# Substitutions in a nanobody against a Mucorineae SCP domain protein

The target is an SCP domain-containing protein from Mucorineae fungi, possibly one domain of a longer chain.

Target sequence: MLKSIVSTFAVLFWVATQAQPLDKRAIPSNSDIQTILNVHNTFRARHSSPPLVWNATLANFANQWTLRCQFAHSGGPYGENLALRTANWNATVSAWYNEVSLYDYNNPGFSSSTGHFTQVVWKDTTQVGCAVTSCPNLNGNFYACEYSPRGNVIWGGTDPNRFFRTNVLPPRT

Starting nanobody (VHH): QVQLQESGGGLVQAGGSLRLSCAASGSDFRFADMGWYRQAPGKQREFVAISGVDYTQYAGSVKGRFTISRDNAKNTVYLQMNSLEPEDTAVYYCNVNKGGVAYWGQGTQVTVSA

Backbone model:
Amino acid sequence: MLKSIVSTFAVLFWVATQAQPLDKRAIPSNSDIQTILNVHNTFRARHSSPPLVWNATLANFANQWTLRCQFAHSGGPYGENLALRTANWNATVSAWYNEVSLYDYNNPGFSSSTGHFTQVVWKDTTQVGCAVTSCPNLNGNFYACEYSPRGNVIWGGTDPNRFFRTNVLPPRT
Amino acid sequence: QVQLQESGGGLVQAGGSLRLSCAASGSDFRFADMGWYRQAPGKQREFVAISGVDYTQYAGSVKGRFTISRDNAKNTVYLQMNSLEPEDTAVYYCNVNKGGVAYWGQGTQVTVSA
């Protein structure tokens, strides 16, 4: 709470706009949206998943979450990938996808070491929206992407990983 | 705690070579992305090269002259820089990304004189 930047603020009048990076609100530019979609959809095509489309409601949710500058999952209703201090959107999505190197298609399922990858390529997910906030307390940029329908769904019955088998296919060829 | 130790920078004449090293400790980075960025005075930090588990990528301005490699037993990434030009003068930063969380070294200066 408190260390927020006190910019008090009052005297500083609108200083909050000048004492912090001007906008912690980081709705992506059109160029960033194109990068986010292009990188996701390149990886998704490798895994026989249809391309994602942008959803502004998801992006607004991501924006509101990253603005808190608390590196933790939101607990919201969407699938969610988070990153911290990556250099840009290309690097961010690539880092999530590169967990593919740890995924065992003969033993599909959720793992904290592969969960970003499985969400990136989750076949039934159709929409994505993302945001990034510069967070001084985290020493860098806090990135979030929200996905709908959510991926990484675990079945509650006797075959808990059935949805991973159908939604996370091996690379083509 | 994660630590990155960079070495190998220095002053070199145009056309020369340097080899940068970055040793990572404090976690298992065998499957992380390990790479290099650089920042010249007055410019923004720019991508140079990255080594992932099954891919390697270079910035266009260094492709063919720089080679990234890694030694997973030592948790170390290397950048062999050949045919150096004055435009390569910058602080070179090691970058390691594991699970979406990036770590940065403090940088090593490379200066290429005409």
């Amino acid at each position: 709470m408190l260390k927020s930047i006190v910019s008090t603020f009052a005297v500083l009048f609108w200083v909050a706009t000048q004492a912090q990076p001007l906008d912690k609100r980081a709705i992506p530019s059109n160029s960033d949206i194109q990068t986010i979609l292009n990188v996701h959809n390149t990886f998704r095509a490798r895994h026989s998943s249809p391309p994602l489309v942008w959803n502004a409601t998801l992006a607004n949710f991501a924006n509101q979450w990253t603005l808190r500058c608390q590196f933790a999952h939101s607990g919201g209703p969407y699938g969610e990938n988070l990153a911290l201090r990556t250099a840009n959107w290309n690097a961010t999505v690539s880092a999530w996808y590169n967990e593919v190197s740890l995924y065992d298609y003969n033993n599909p399922g959720f793992s904290s070491s592969t969960g970003h990858f499985t969400q990136v390529v989750w076949k039934d997910t159709t929409q994505v929206g993302c945001a990034v906030t510069s967070c001084p307390n985290l020493n860098g940029n806090f990135y979030a992407c929200e996905y709908s329908p959510r991926g990484n769904v675990i079945w509650g019955g006797t075959d808990p990983n059935r949805f991973f088998r159908t939604n996370v296919l091996p690379p083509r060829t | 705690q994660v630590q990155l130790q960079e070495s190998g920078g220095g002053l070199v004449q145009a056309g020369g070579s340097l080899r940068l090293s970055c040793a990572a400790s404090g976690s298992d980075f065998r499957f992380a992305d390990m790479g290099w960025y650089r920042q010249a005075p007055g410019k923004q930090r720019e991508f140079v090269a990255i080594s992932g588990v099954d891919y390697t990528q270079y910035a266009g301005s260094v492709k063919g002259r720089f080679t990234i490699s890694r030694d997973n037993a030592k948790n170390t990434v290397y950048l062999q820089m050949n045919s150096l030009e004055p435009e390569d003068t910058a602080v070179y930063y090691c970058n390691v990304n594991k699970g979406g969380v990036a770590y940065w070294g403090q940088g090593t200066q490379v200066t290429v004189s005409a």

The site combines a strand (target L82–L84), the following loop (R85–N88), nearby F71 and a helical face running from N90 to L102. Numbering is sequential along each chain and follows no antibody scheme. All structures and changes in binding described here are computed, not measured.

Initially, the binder's CDR3 pairs its backbone with target L84, while V101 rests against target F71 and framework Y37 and W104 cover target A87. CDR1 and CDR2 face the helix. Each variant is compared with the reference, the best design up to that point.

## D54→F + A102→E

This variant is predicted to come out behind the starting design. CDR2 D54 only grazes target S101, but CDR3 A102 hydrogen-bonds through its backbone to target L84 and R85 and lies against R85 and T86. Glutamate may crowd that loop, although without a reliable model of the complex, neither substitution can be singled out.

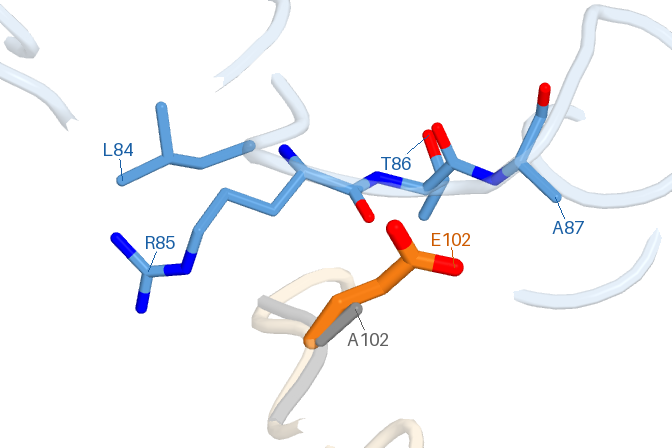
A102→E overlaid on the reference pose near target L84–A87, with the old side chain gray, the new one orange and target residues blue. These views use one predicted model apiece and draw its polar contacts as dashes; only those that persist from model to model count as bonds in the text.

## F31→Y + D33→E

With these CDR1 substitutions, predicted association deteriorates. In the reference, F31 leans on target L102 and D33 hydrogen-bonds to target N98. An added hydroxyl could disturb the hydrophobic contact, and a longer acid could misplace the bond, but the variant's placement is too uncertain to tell.

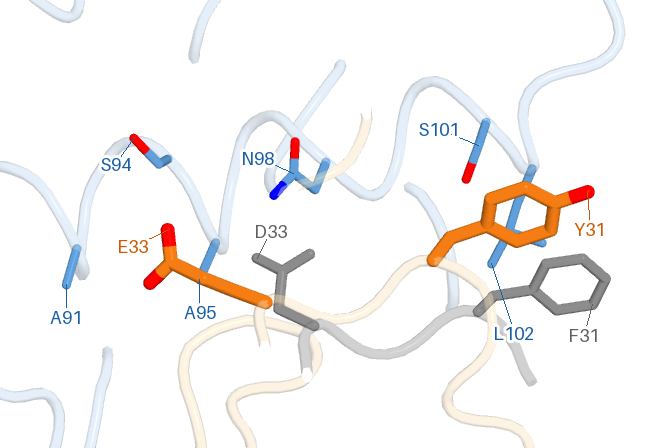
F31→Y + D33→E near target S94, N98 and L102.

## G100→L + Y103→Q

This CDR3 pair is predicted to lower affinity. G100 pairs its backbone with target L84, while Y103 just brushes target R85. Leucine may be too bulky beside the strand, though no dependable pose emerges to confirm it.

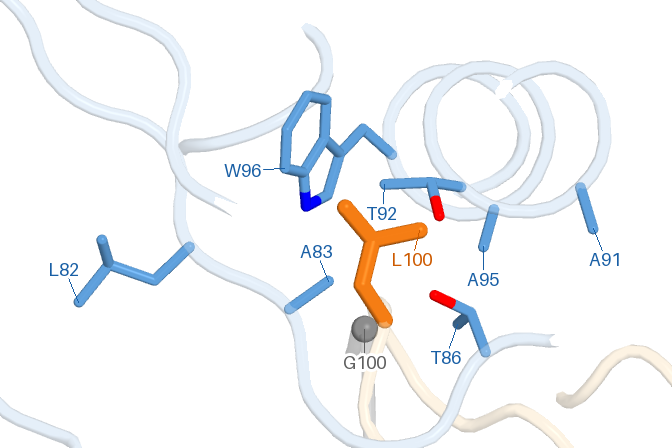
G100→L overlaid on the reference pose near target L82, A83 and W96.

## G100→A + A102→G

For modelled binding, these substitutions are beneficial, and the variant becomes the reference. A100 keeps the backbone bond to target L84 and adds a methyl group against target A83. G102 gives up its packing on target R85 and T86 but retains the backbone bonds to L84 and R85. The strand pairing thus survives with a new nonpolar contact, though either substitution could supply the gain.

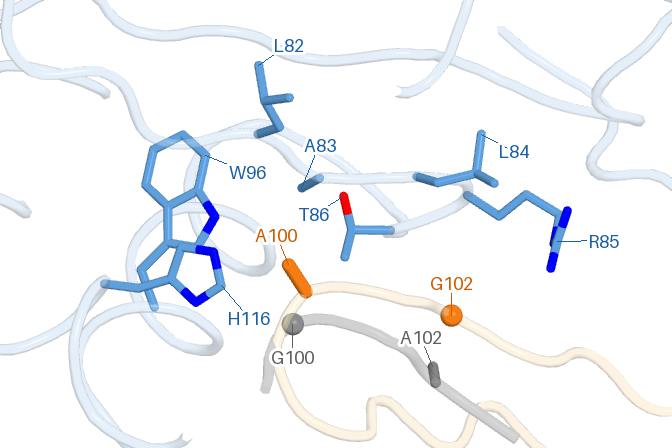
G100→A + A102→G beside target A83, L84, R85 and T86.

## F31→A + N97→S

The predicted outcome is a steep decline. Alanine removes the ring that meets target L102, and serine shortens a CDR3 residue that hardly reaches target T86. Lost hydrophobic contact is a plausible cause, but there is no trustworthy pose to inspect.

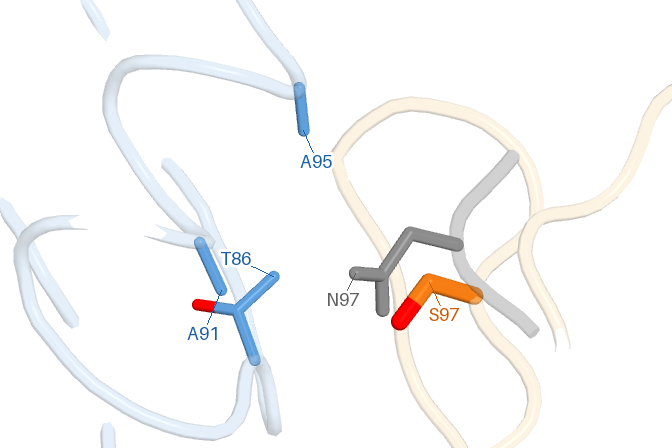
N97→S near target T86, A91 and A95.

## D33→F + A100→Y

This variant should fall far behind the reference. Phenylalanine cannot make D33's hydrogen bond to target N98, and tyrosine puts a large ring where a methyl meets target A83. The binder no longer docks convincingly, perhaps because of crowding at either position.

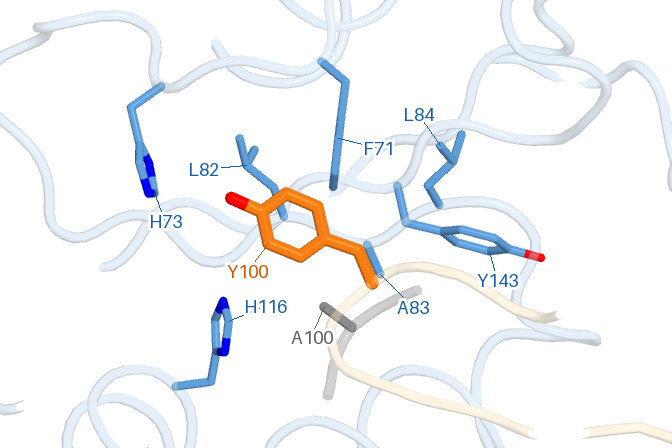
A100→Y overlaid on the reference pose near target F71, A83 and H116.

## F31→S + G102→R

Here the computed association deteriorates sharply, leaving the pose unresolved. Serine offers little hydrophobic surface to target L102. Arginine brings bulk and positive charge to a position whose backbone bonds to target L84 and R85, the latter itself positively charged.

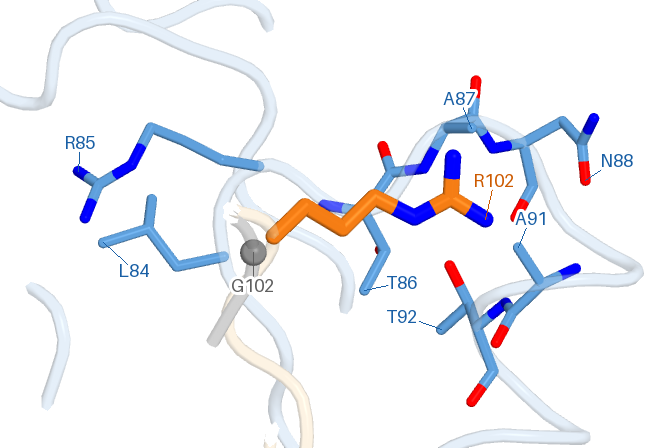
G102→R overlaid on the reference pose near target L84–N88.

## D54→V + A100→S

The prediction marks this pair as strongly affinity-lowering, with no reliable pose. Binder D54 has no persistent target contact to lose, whereas A100 sits against target A83. A serine hydroxyl there might be buried without a partner, which would be costly despite its small size.

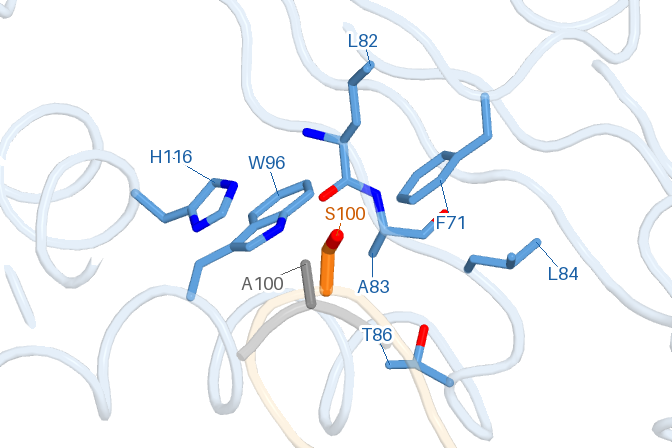
A100→S overlaid on the reference pose near target A83, L84 and W96.

## N97→D + Y103→S

For predicted binding, this combination is very harmful, and the docking becomes uncertain. Binder N97 and Y103 only skim target T86 and R85, respectively, so the contacts do not explain the size of the loss. These residues may help shape CDR3.

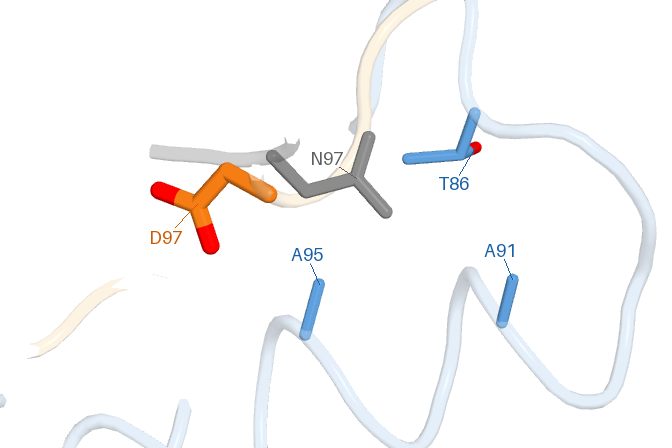
N97→D overlaid on the reference pose near target T86, A91 and A95.

## A100→S + V101→G

The modelled result is a large decline, without a credible pose. Serine again makes the contact with target A83 polar, while glycine removes the side chain that meets target F71. Glycine may also loosen the CDR3 backbone that pairs with the target strand.

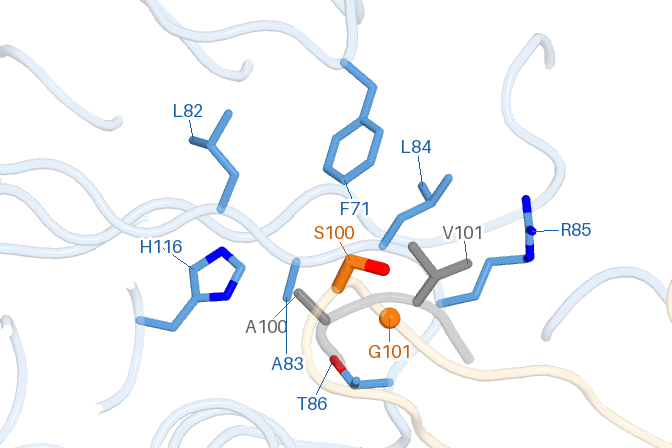
A100→S + V101→G overlaid on the reference pose near target F71, A83 and L84.

## F31→L + D54→V

This variant is expected to come out ahead and becomes the reference. L31 preserves the contact with target L102, so an aromatic ring appears unnecessary. V54 replaces a charge and lightly touches target N98 and V100. Meanwhile, binder V53 loses its contact with target S101, and binder Y55 loses both its packing and its hydrogen bond with target N98. The contacts alone therefore do not account for the gain.

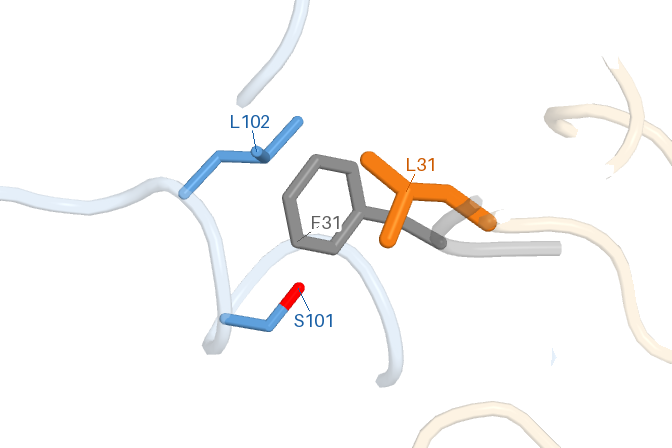
F31→L beside target S101 and L102.

## N97→I + Y103→A

Predicted association worsens greatly, and no pose is well supported. In this reference, binder N97 grazes target R85 and T86, while Y103 lies against target T17, outside the main site. Losing the ring or the amide may unsettle CDR3, but these peripheral contacts offer little explanation.

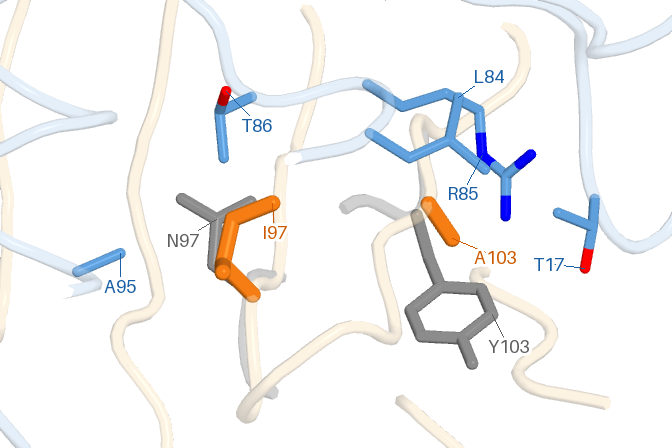
N97→I + Y103→A overlaid on the reference pose near target T17, R85 and T86.

## N95→Q + A100→L

This CDR3 pair is predicted to lower affinity substantially. Q95 hydrogen-bonds to the backbone of target R85, which asparagine only approached. L100 keeps the contacts with target A83 and L84 and also reaches target W96 and H116. However, the whole binder shifts, suggesting that the longer side chains gain local contacts at the expense of the overall fit.

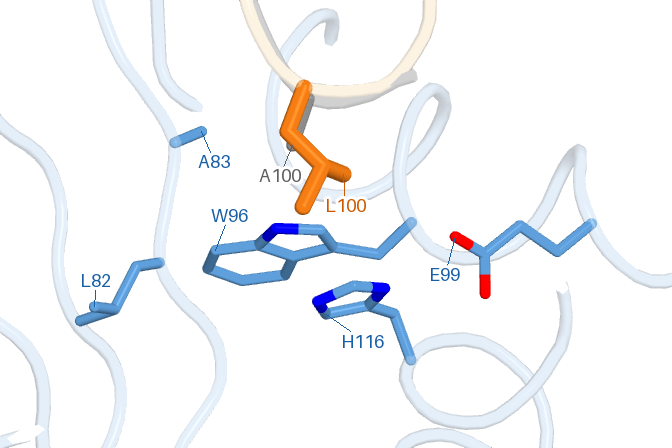
A100→L among target L82, A83, W96 and H116.

## D33→S + G102→N

For computed binding, these substitutions are very damaging, and the binder finds no convincing placement. Serine may be too short to keep D33's hydrogen bond to target N98. Asparagine adds a side chain where glycine bonds to target L84 and R85, possibly obstructing that close backbone approach.

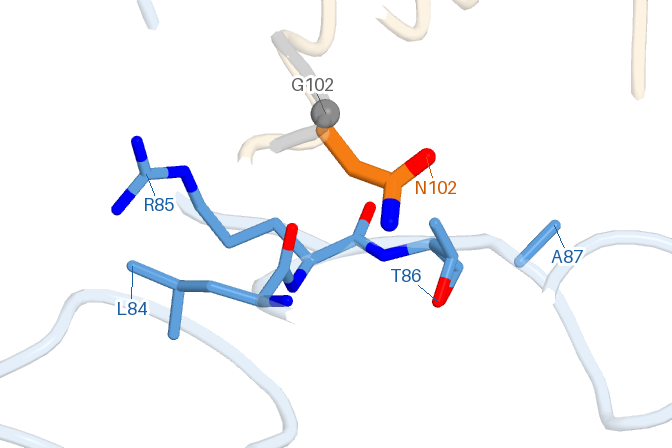
G102→N overlaid on the reference pose near target L84–A87.

## D33→L + Y55→N

The predicted outcome is a large improvement, and this variant becomes the reference. L33 trades the hydrogen bond to target N98 for packing against target A91, S94 and A95, a patch of small helical residues well suited to an aliphatic side chain. In CDR2, N55 gives up tyrosine's contact with target S94 and only brushes target F43 and R46.

Target N98 now hydrogen-bonds to the backbones of binder L31 and V53, and V53 regains target S101. Both loops seem to settle better on the helix, though the two substitutions cannot be credited separately.

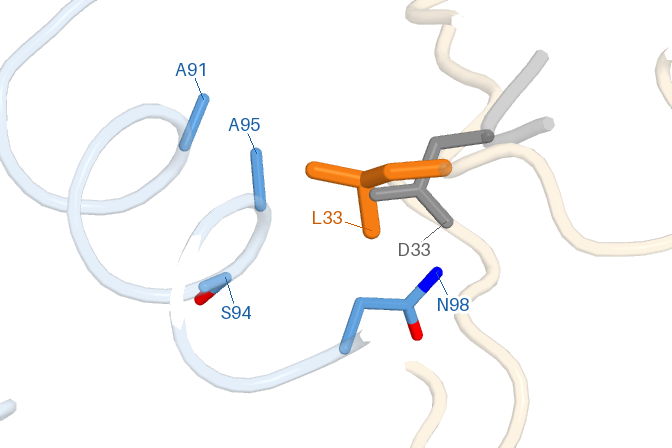
D33→L against target A91, S94, A95 and N98.

## L33→S + V54→L

This variant should finish far behind the reference. S33 loses the contacts with target A91, S94 and A95, while L54 touches target Y97 as valine does. The backbone bonds from binder L31 and V53 to target N98 disappear, along with V53's contact with target S101. This suggests that L33 helps seat both loops, although the larger residue at 54 could also disturb them.

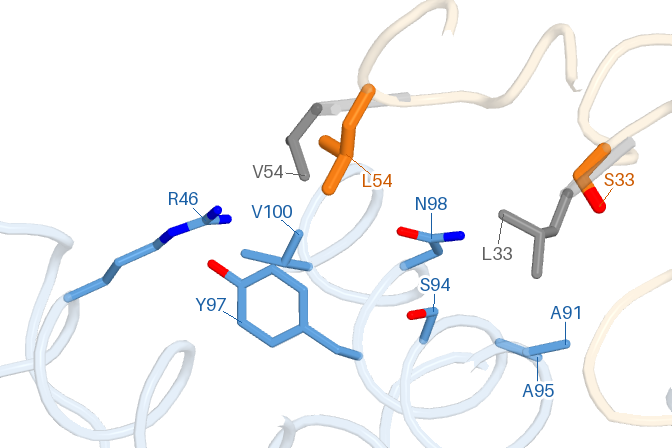
L33→S + V54→L near target A91, S94, A95, Y97 and N98.

## The final design and what the target favors

The best design carries F31→L + D33→L + D54→V + Y55→N + G100→A + A102→G. It is predicted to bind far better than the start, with a confidently modelled interface.

Final sequence: QVQLQESGGGLVQAGGSLRLSCAASGSDFRLALMGWYRQAPGKQREFVAISGVVNTQYAGSVKGRFTISRDNAKNTVYLQMNSLEPEDTAVYYCNVNKGAVGYWGQGTQVTVSA

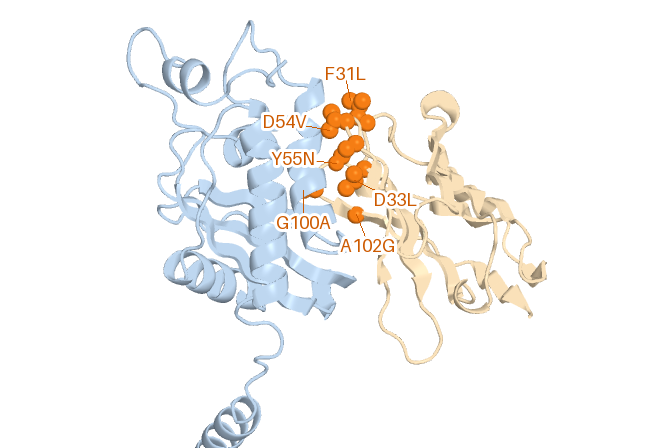
The final complex, with the target pale blue, the binder pale orange and side chains that differ from the start as orange spheres.

Along the target strand, the predictions favor small binder residues that preserve backbone pairing with L84: alanine at 100, against target A83, and glycine at 102. Binder V101 covers target F71, Y37 and W104 cover target A87, and W104 bonds to the backbone of target R85.

On the helix, they favor moderately sized aliphatic side chains: binder L31 against target L102, L33 against target A91, S94 and A95, V53 against target N98 and S101, and V54 against target Y97. Polar recognition comes from the backbones of binder 31 and 53 bonding to target N98, and from binder Q57 bonding to target N90. Binder 55 appears not to need a ring.

The predictions argue against bulky or polar side chains at binder 100 and 102, very small ones at 31 and 33, and replacing N97 or Y103 merely because their contacts look minor. Since every substitution is made as part of a pair, these preferences remain inferences.